# Side-chain changes in an antibody Fv against a DUF1877 family protein

The target was a DUF1877 family protein from Actinomycetes.

Target sequence: MGIYYDYFSAPDDQAAASAFAEGPDDAGFDTVCVKTIDPAVLLGQAVGLLICEPVSRVTGHPRFVHLVTSSEAESTWIVTLPDEVRDAMADAPCERLAEISIPWSQAEEFYGCADPGDLADFLNELAALARRARSHDHGLYCHMVL

Starting Fv, numbered sequentially along each chain: VH: QVQLQESGPGLVKPSETLSLTCTVSGFSVSHGHWHWVRQAPGKGLEWLGIISYLAKTYYNTPFTSRLTISVDTSKNQFSLKLSSVTAADTAVYYCARDDGRVLDHWGQGTLVTVSS VL: EIVLTQSPDFQSVTPKEKVTITCRASQSVFHLLHWYQQKPDQSPKLLIKHARVLASGIPSRFSGSGSGTDFTLTINSLEAEDAATYYCQQSRQGLRTFGQGTKLEIK

In silico complex, binder last:
């Protein structure tokens, strides 16, 4: 089955945290929902490919998947993405996103089940969200129910 | 209700191939990801490998030359073969279902002893 | 390979006490750290998923905390049936790894 992830933009961490109970789409935030593609492992790999850096460099950023909600949260998490990730996504041409989706689909954590076209479609939606977020000086976040 | 059951010989001779089958009921093997895990007597858990619902396999590094995991959708089963066994391969072998990157259902385990 | 180190290896505990078990990862696993309980002569059972989420049917005396590299499993009021070995496990990588285990015995 799979976990759904809601990527969304918000002006700051406090605003993002207000999406905790309802989820960002229902709370009125600009949201892209995807199945299976988590912000930590799978999105981190895509970003590494996009910016031509080792995944360890991407995941080492202090705003990479930084927990916004309380440590007492049971199944619901809201995490941050760095503004550098937002900007790299916002600047990425659709041709580049399609290009990186091929090696990304071959990551072992997809277990051979990812279609590069579907991955490219998601990255284009995320890039569009990133462009809108940057135009409003908003950050990117991910809400997940685990 | 998902259930997993390991089956196979409990005794295998050194240098031969250990062969086990996990029978899945209450869930289609073609809709899940499936693991093998083992536990030597008195020791901890050791992850062996996974097979995806598209039959792609990933094995723990020490086992890549000896381990084969396969699926038989017609019988709703997945299997493990471990070649060239030694006494070090004596363990309880568990099959498990992957859901959301966790092992949420486990078989009861079957002891395989490697002895002459 | 991500190495998970549990502490303690073994603990003798009294019923009703609070018990804390730790798991330390050699590199960040984010929230992708899970806890399993294995009672004597039984299969492992999922106890806590994603660091903090109780699996279905698990009593509320169990809780998990942490993210990144440092994780804690807590049993708030130990019961005799909690005598078991506890394993942490990471799923950040395709190569899964388990901690070495923590054995709890009553009294």
């Amino acid at each position: 089955m799979g976990i759904y992830y809601d990527y969304f933009s918000a002006p700051d961490d406090q605003a993002a945290a207000s999406a905790f109970a309802e989820g960002p789409d229902d709370a009125g935030f600009d949201t892209v929902c995807v199945k299976t593609i988590d912000p930590a492992v799978l999105l981190g790999q895509a970003v590494g490919l996009l910016i031509c850096e080792p995944v360890s460099r991407v995941t080492g950023h202090p705003r990479f998947v930084h927990l916004v909600t309380s440590s007492e949260a049971e199944s619901t998490w809201i995490v941050t993405l760095p503004d550098e990730v937002r900007d790299a996504m916002a600047d990425a041409p659709c041709e580049r996103l399609a290009e990186i989706s091929i090696p990304w689909s071959q990551a072992e954590e997809f277990y051979g089940c990812a279609d590069p076209g579907d991955l490219a479609d998601f990255l284009n939606e995320l890039a569009a969200l990133a462009r809108r977020a940057r135009s409003h000086d908003h950050g990117l976040y991910c809400h997940m129910v685990l | 209700q998902v259930q997993l059951q390991e089956s196979g010989p409990g005794l295998v001779k050194p240098s031969e191939t250990l062969s086990l089958t996990c029978t899945v009921s209450g869930f289609s093997v073609s809709h899940g990801h499936w693991h093998w895990v083992r536990q030597a007597p008195g020791k901890g858990l050791e992850w062996l490998g996974i097979i995806s619902y598209l039959a792609k396999t990933y094995y723990n590094t020490p086992f890549t030359s000896r381990l084969t995991i396969s699926v038989d959708t017609s019988k709703n089963q997945f299997s493990l073969k471990l070649s060239s066994v030694t006494a070090a391969d004596t363990a309880v072998y568990y099959c498990a279902r992957d859901d959301g990157r966790v092992l949420d259902h486990w078989g009861q385990g079957t002891l395989v002893t490697v002895s002459s | 390979e991500i190495v998970l180190t549990q502490s303690p290896d073994f603990q003798s505990v009294t019923p009703k006490e609070k018990v804390t078990i730790t798991c330390r990862a050699s590199q960040s696993v984010f929230h992708l750290l899970h806890w399993y309980q294995q009672k004597p002569d039984q299969s492992p059972k999922l106890l806590i998923k994603h660091a903090r989420v109780l699996a279905s049917g698990i009593p509320s005396r169990f809780s998990g905390s942490g993210s990144g590299t440092d994780f804690t499993l807590t049993i708030n009021s130990l019961e005799a049936e909690d005598a078991a070995t506890y394993y942490c496990q990471q799923s950040r990588q395709g190569l899964r790894t388990f901690g070495q285990g923590t054995k709890l015995e009553i009294k």

All structures and outcomes described here were computed predictions, not measurements.

## Trial 1: Heavy R101K

Heavy R101K scored far below the starting design, which remained the baseline. The arginine, in CDR-H3, had only grazed target Val41 and Glu109, yet the lysine variant could not be placed confidently on the target. Those sparse contacts did not explain the loss, but positive charge alone was apparently insufficient.

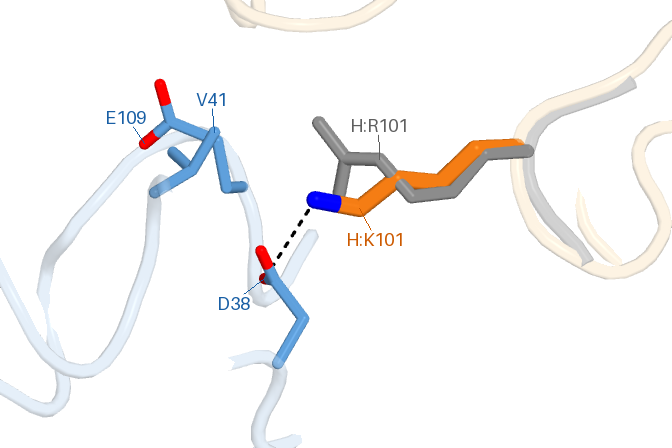
Heavy R101K, with the old side chain gray, the new one orange, and target Asp38, Val41 and Glu109 blue. Here and below, any dashes link polar atoms that lie close in one sampled model; the text goes by what most predictions agree on, which may be fewer bonds.

## Trial 2: Heavy G32H

Predicted binding improved with heavy G32H, and the change was kept. The CDR-H1 glycine had made no consistent contact, whereas histidine brushed target Met1. Heavy Tyr53 also reached Met1 and the light Gly94 backbone gained a hydrogen bond to target Tyr111, while light Arg52 lost its packing against target Ser71. The benefit may therefore have been largely indirect.

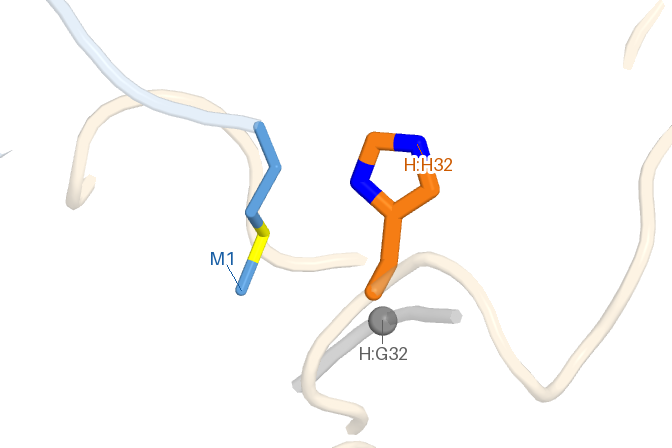
Heavy G32H beside target Met1.

## Trial 3: Light F30V

The calculation strongly disfavored light F30V. The CDR-L1 phenylalanine had rested against target Ala40, Val41, Thr59 and Phe64, and with valine no reliable complex emerged. A short, branched side chain probably could not span this largely nonpolar patch.

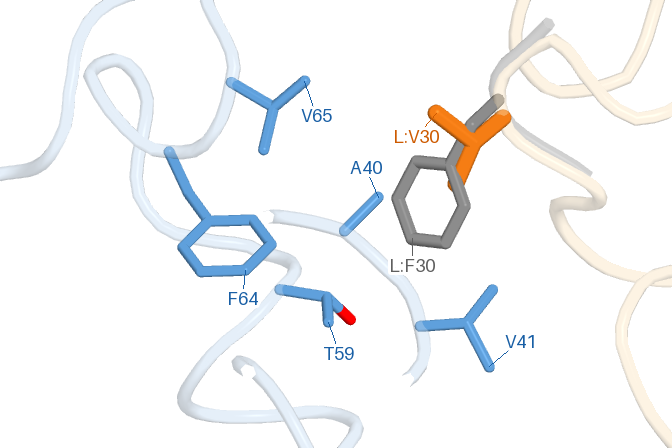
Light F30V laid onto the baseline pose, with target Ala40, Val41, Thr59, Phe64 and Val65.

## Trial 4: Light R52N

Light R52N left predicted binding essentially unchanged and was not adopted. In CDR-L2, arginine had lain against target Trp77, while asparagine met target Glu72 instead. One contact seemed to compensate for the other.

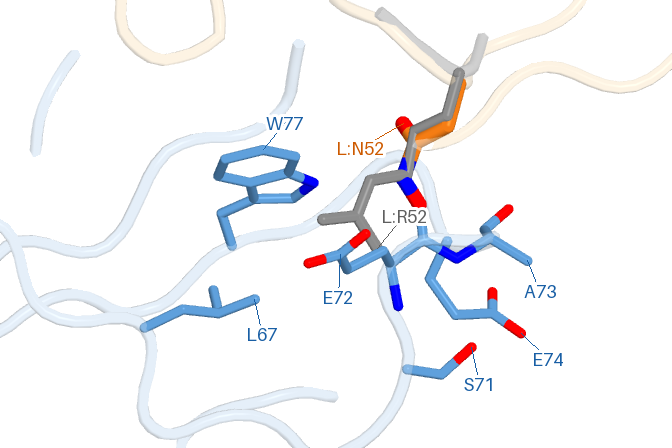
Light R52N near target Ser71, Glu72 and Trp77.

## Trial 5: Light R92F

Light R92F scored above the baseline and was carried forward. The CDR-L3 arginine had contacted target Val41; phenylalanine covered both Val41 and neighboring Ala40, plausibly a better match for these nonpolar residues. Elsewhere, light His31 gained a hydrogen bond to target Asp38 and contact with target Met144, and heavy Lys56 met target Tyr111. The design improved even though heavy Tyr53 left target Met1 and heavy Arg101 lost a salt bridge to target Asp38.

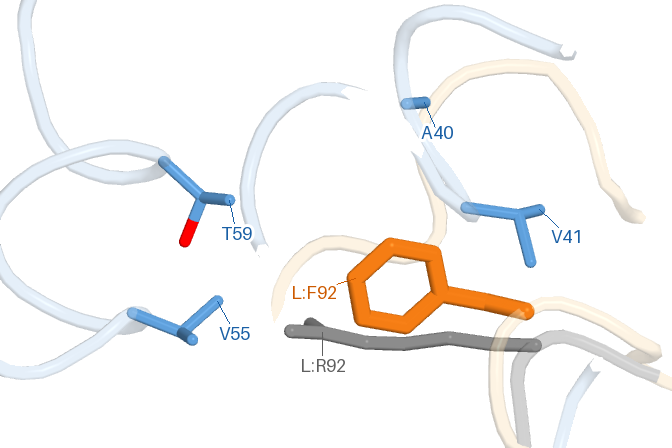
Light R92F with target Ala40, Val41, Val55 and Thr59.

## Trial 6: Heavy R101W

With heavy R101W, predicted binding was much weaker. Arginine had leaned on target Val41, and the tryptophan variant had no dependable binding orientation. Since lysine had also failed, the position appeared to need arginine's particular reach and guanidinium group, beyond mere bulk or charge.

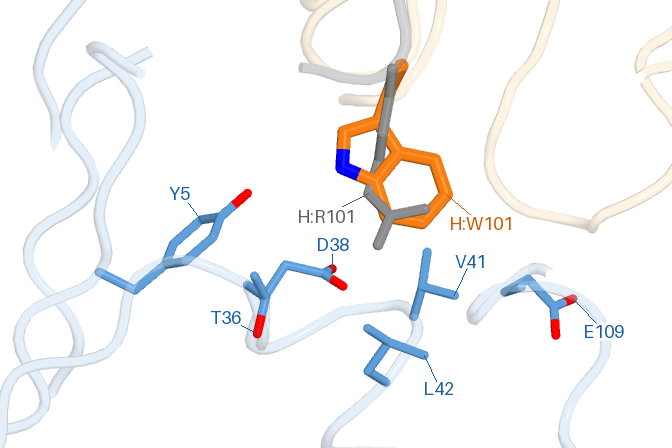
Heavy R101W among target Tyr5, Thr36, Asp38 and Val41.

## Trial 7: Light R52H

Light R52H scored about level with the baseline, so arginine stayed. It had contacted target Ser71 and Trp77 and hydrogen-bonded to the Ser71 backbone. Histidine retained Trp77 and exchanged Ser71 for target Glu72, suggesting that the backbone bond was replaceable.

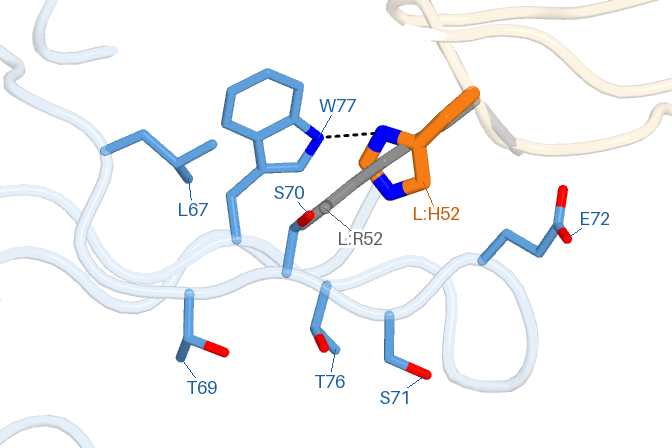
Light R52H alongside target Ser71, Glu72 and Trp77.

## Trial 8: Light L32F

Light L32F sharply reduced predicted binding. The CDR-L1 leucine had touched target Val41. Phenylalanine kept that contact and added target Asp38, but light His31 lost its hydrogen bond to the same aspartate. The larger ring may have crowded out a useful polar interaction.

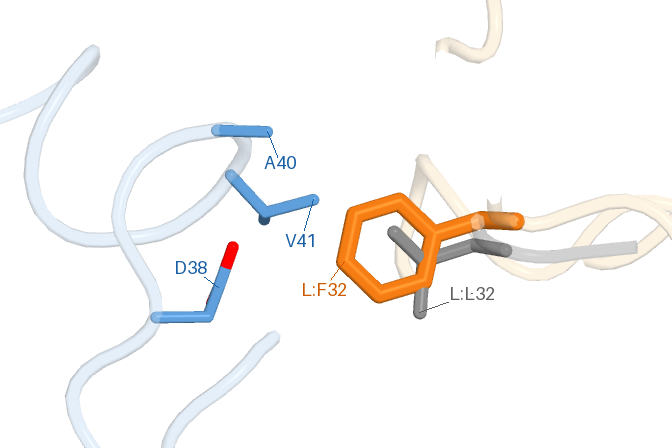
Light L32F with target Asp38, Ala40 and Val41.

## Trial 9: Heavy S52W

Heavy S52W was heavily disfavored by the calculation. The small CDR-H2 serine had nestled against target Tyr111 and hydrogen-bonded to its backbone. Tryptophan gave no convincing complex, probably because it removed the hydroxyl and demanded much more room.

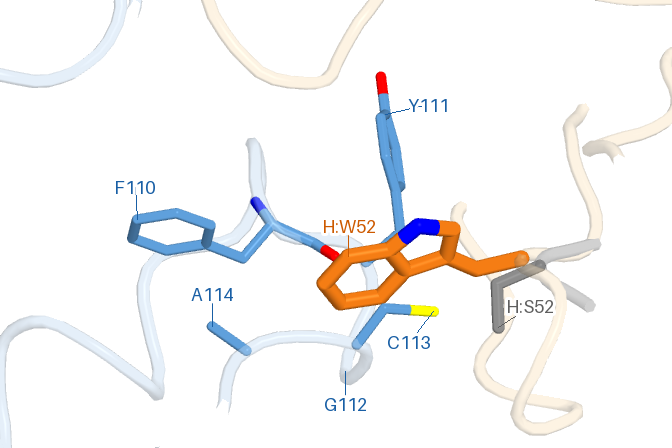
Heavy S52W superimposed on the baseline pose, with target Phe110 through Ala114.

## Trial 10: Heavy H33Y

The heavy H33Y variant scored far below the baseline. Histidine in CDR-H1 had sat against target Tyr111, but with tyrosine the Fv's placement became uncertain. Both side chains are aromatic, so tyrosine's extra length or different hydrogen bonding may have been responsible.

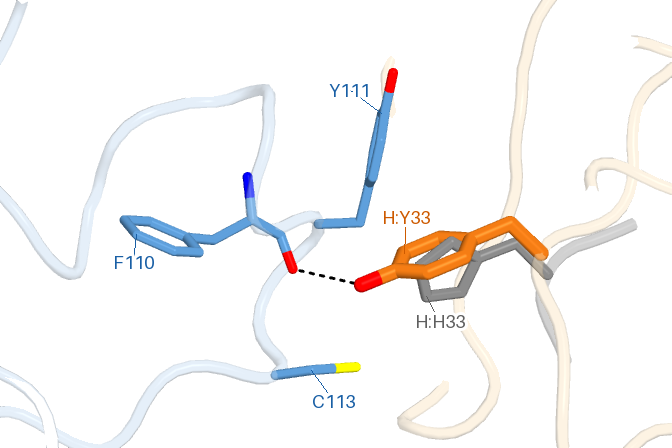
Heavy H33Y near target Phe110, Tyr111 and Cys113.

## Trial 11: Light R52N

Light R52N, now tested with light Phe92 present, again made little difference to predicted binding and was not kept. Arginine had engaged target Ser71 and Trp77. Asparagine hydrogen-bonded to target Trp77 and the backbones of Ser71 and Glu72, and lay against Glu72, Ala73 and Trp77. Its own backbone also bonded to that of target Glu74. This richer network brought no advantage, perhaps because the new bonds only replaced bonds to water.

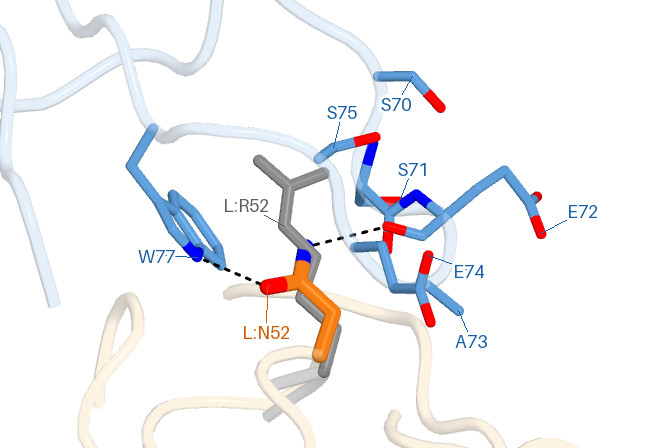
Light R52N beside target Ser70 through Ser75 and Trp77.

## Trial 12: Heavy R101P

Predicted binding was greatly reduced by heavy R101P. Arginine had contacted target Val41, whereas the proline variant could not be positioned reliably. Like lysine and tryptophan, proline lacked the guanidinium group, and its ring may also have restricted the CDR-H3 backbone.

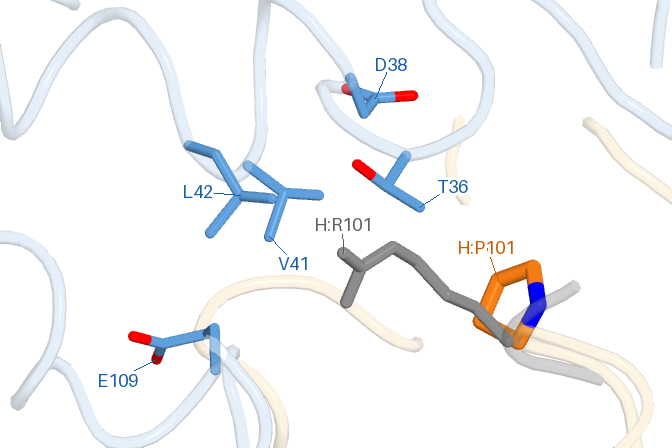
Heavy R101P laid onto the baseline pose, with target Thr36, Asp38, Val41 and Glu109.

## Trial 13: Light F30Y

Light F30Y made predicted binding much weaker. Tyrosine preserved the phenylalanine's contacts with target Ala40, Thr59, Phe64 and Val65 and added a hydrogen bond to the Thr59 backbone, so the contacts alone did not explain the result. Burying a hydroxyl may have cost more than the bond repaid. Together with valine's failure, this suggested a need for a large, fully nonpolar side chain.

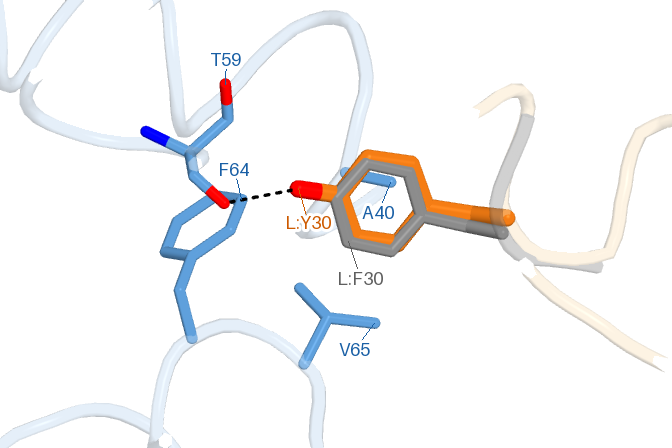
Light F30Y with target Ala40, Thr59, Phe64 and Val65.

## Trial 14: Heavy L54G

The calculation strongly disfavored heavy L54G. Leucine in CDR-H2 had rested on target Cys113, and glycine yielded no trustworthy arrangement of the partners. Removing the side chain presumably sacrificed hydrophobic contact and may have loosened the loop.

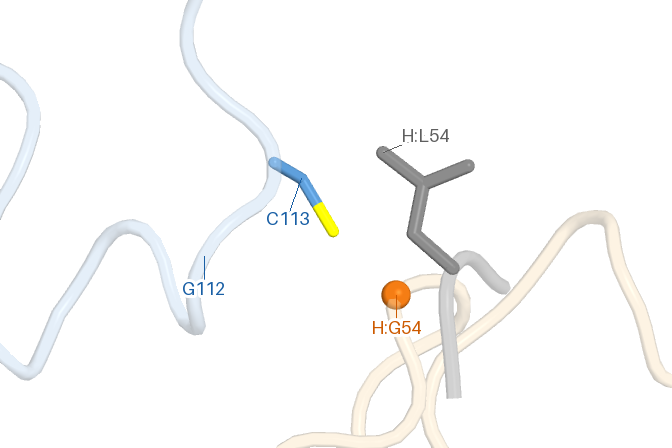
Heavy L54G beside target Gly112 and Cys113.

## Trial 15: Light G94A

Light G94A gave much stronger predicted binding and became part of the baseline. The CDR-L3 glycine had hydrogen-bonded through its backbone to target Glu109 and Tyr111. Alanine kept those bonds while fitting against target Glu108, Glu109 and Tyr111, so its methyl group probably filled a small gap.

Other contacts shifted too. Heavy Tyr58 gained a hydrogen bond to target Glu108, and heavy Arg101 bonded to target Tyr5 and the Thr36 backbone. Heavy His33 and Lys56 lost their contacts with target Tyr111, as did light His31 with target Leu146.

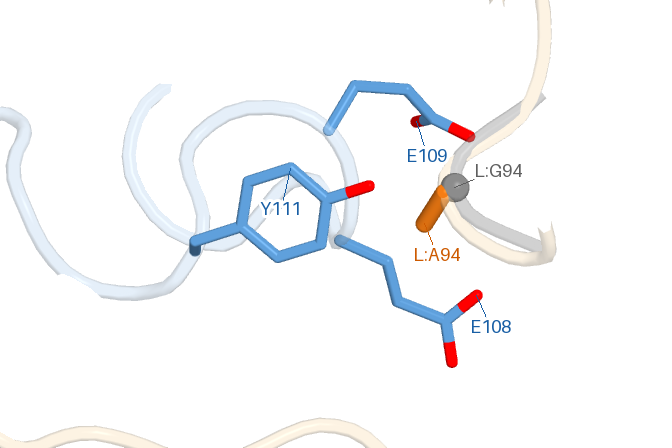
Light G94A with target Glu108, Glu109 and Tyr111.

## Trial 16: Light K49R

Predicted binding was about the same with light K49R, and the change was not retained. This framework lysine had only skimmed target Leu146, whereas arginine hydrogen-bonded to its backbone. Immobilizing a long side chain may have offset the value of that bond.

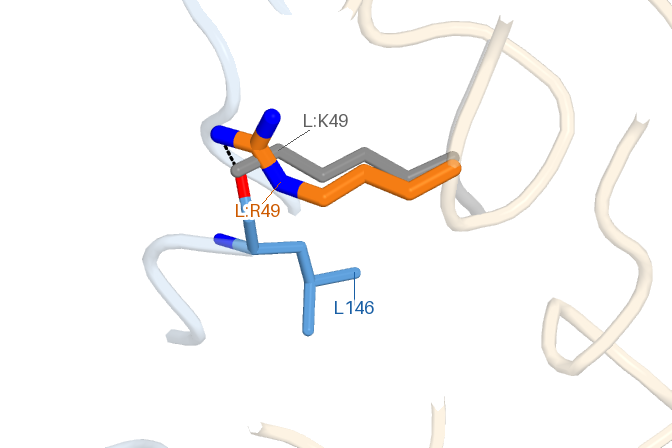
Light K49R beside target Leu146.

## The resulting design

The best design combined heavy G32H with light R92F/G94A. It scored far above the start, and its interface was predicted with confidence.

Final sequence: VH: QVQLQESGPGLVKPSETLSLTCTVSGFSVSHHHWHWVRQAPGKGLEWLGIISYLAKTYYNTPFTSRLTISVDTSKNQFSLKLSSVTAADTAVYYCARDDGRVLDHWGQGTLVTVSS VL: EIVLTQSPDFQSVTPKEKVTITCRASQSVFHLLHWYQQKPDQSPKLLIKHARVLASGIPSRFSGSGSGTDFTLTINSLEAEDAATYYCQQSFQALRTFGQGTKLEIK

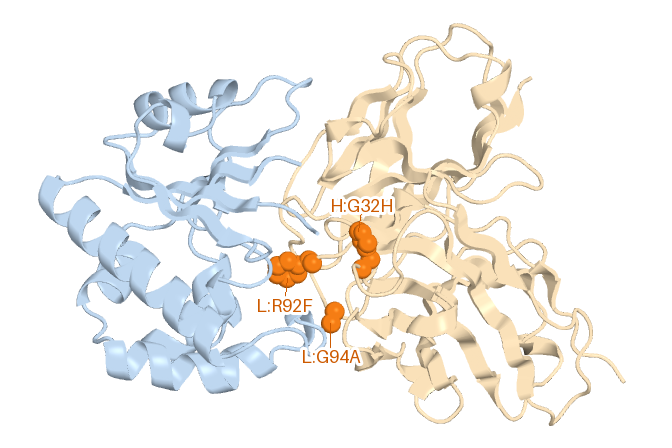
The final complex, with the target pale blue, the Fv pale orange, and side chains differing from the start as orange spheres.

## What this target wanted from a binder

Around target Ala40, Val41 and Phe64, the predictions favored nonpolar side chains of matching size: phenylalanine at light 30 and 92, and leucine at light 32. Light His31 supplied an adjacent polar partner for target Asp38.

Along target Glu108 to Cys113, they favored a close fit, with alanine at light 94, a small hydrogen-bonding serine at heavy 52 and a hydrophobic leucine at heavy 54. Heavy Tyr58 and light Arg96 also engaged this stretch but were never varied. Arginine outperformed every replacement at heavy 101, and histidine was preferred at heavy 32 and 33, although neither histidine held a steady final contact.

The calculations argued against shrinking light Phe30 or heavy Leu54, adding a hydroxyl to light Phe30, and enlarging light Leu32, heavy His33 or heavy Ser52. Extra hydrogen bonds at light 49 and 52 made little difference. Overall, the predictions favored added nonpolar contact where there was room for it, with the backbone hydrogen bonds around target Tyr111 preserved.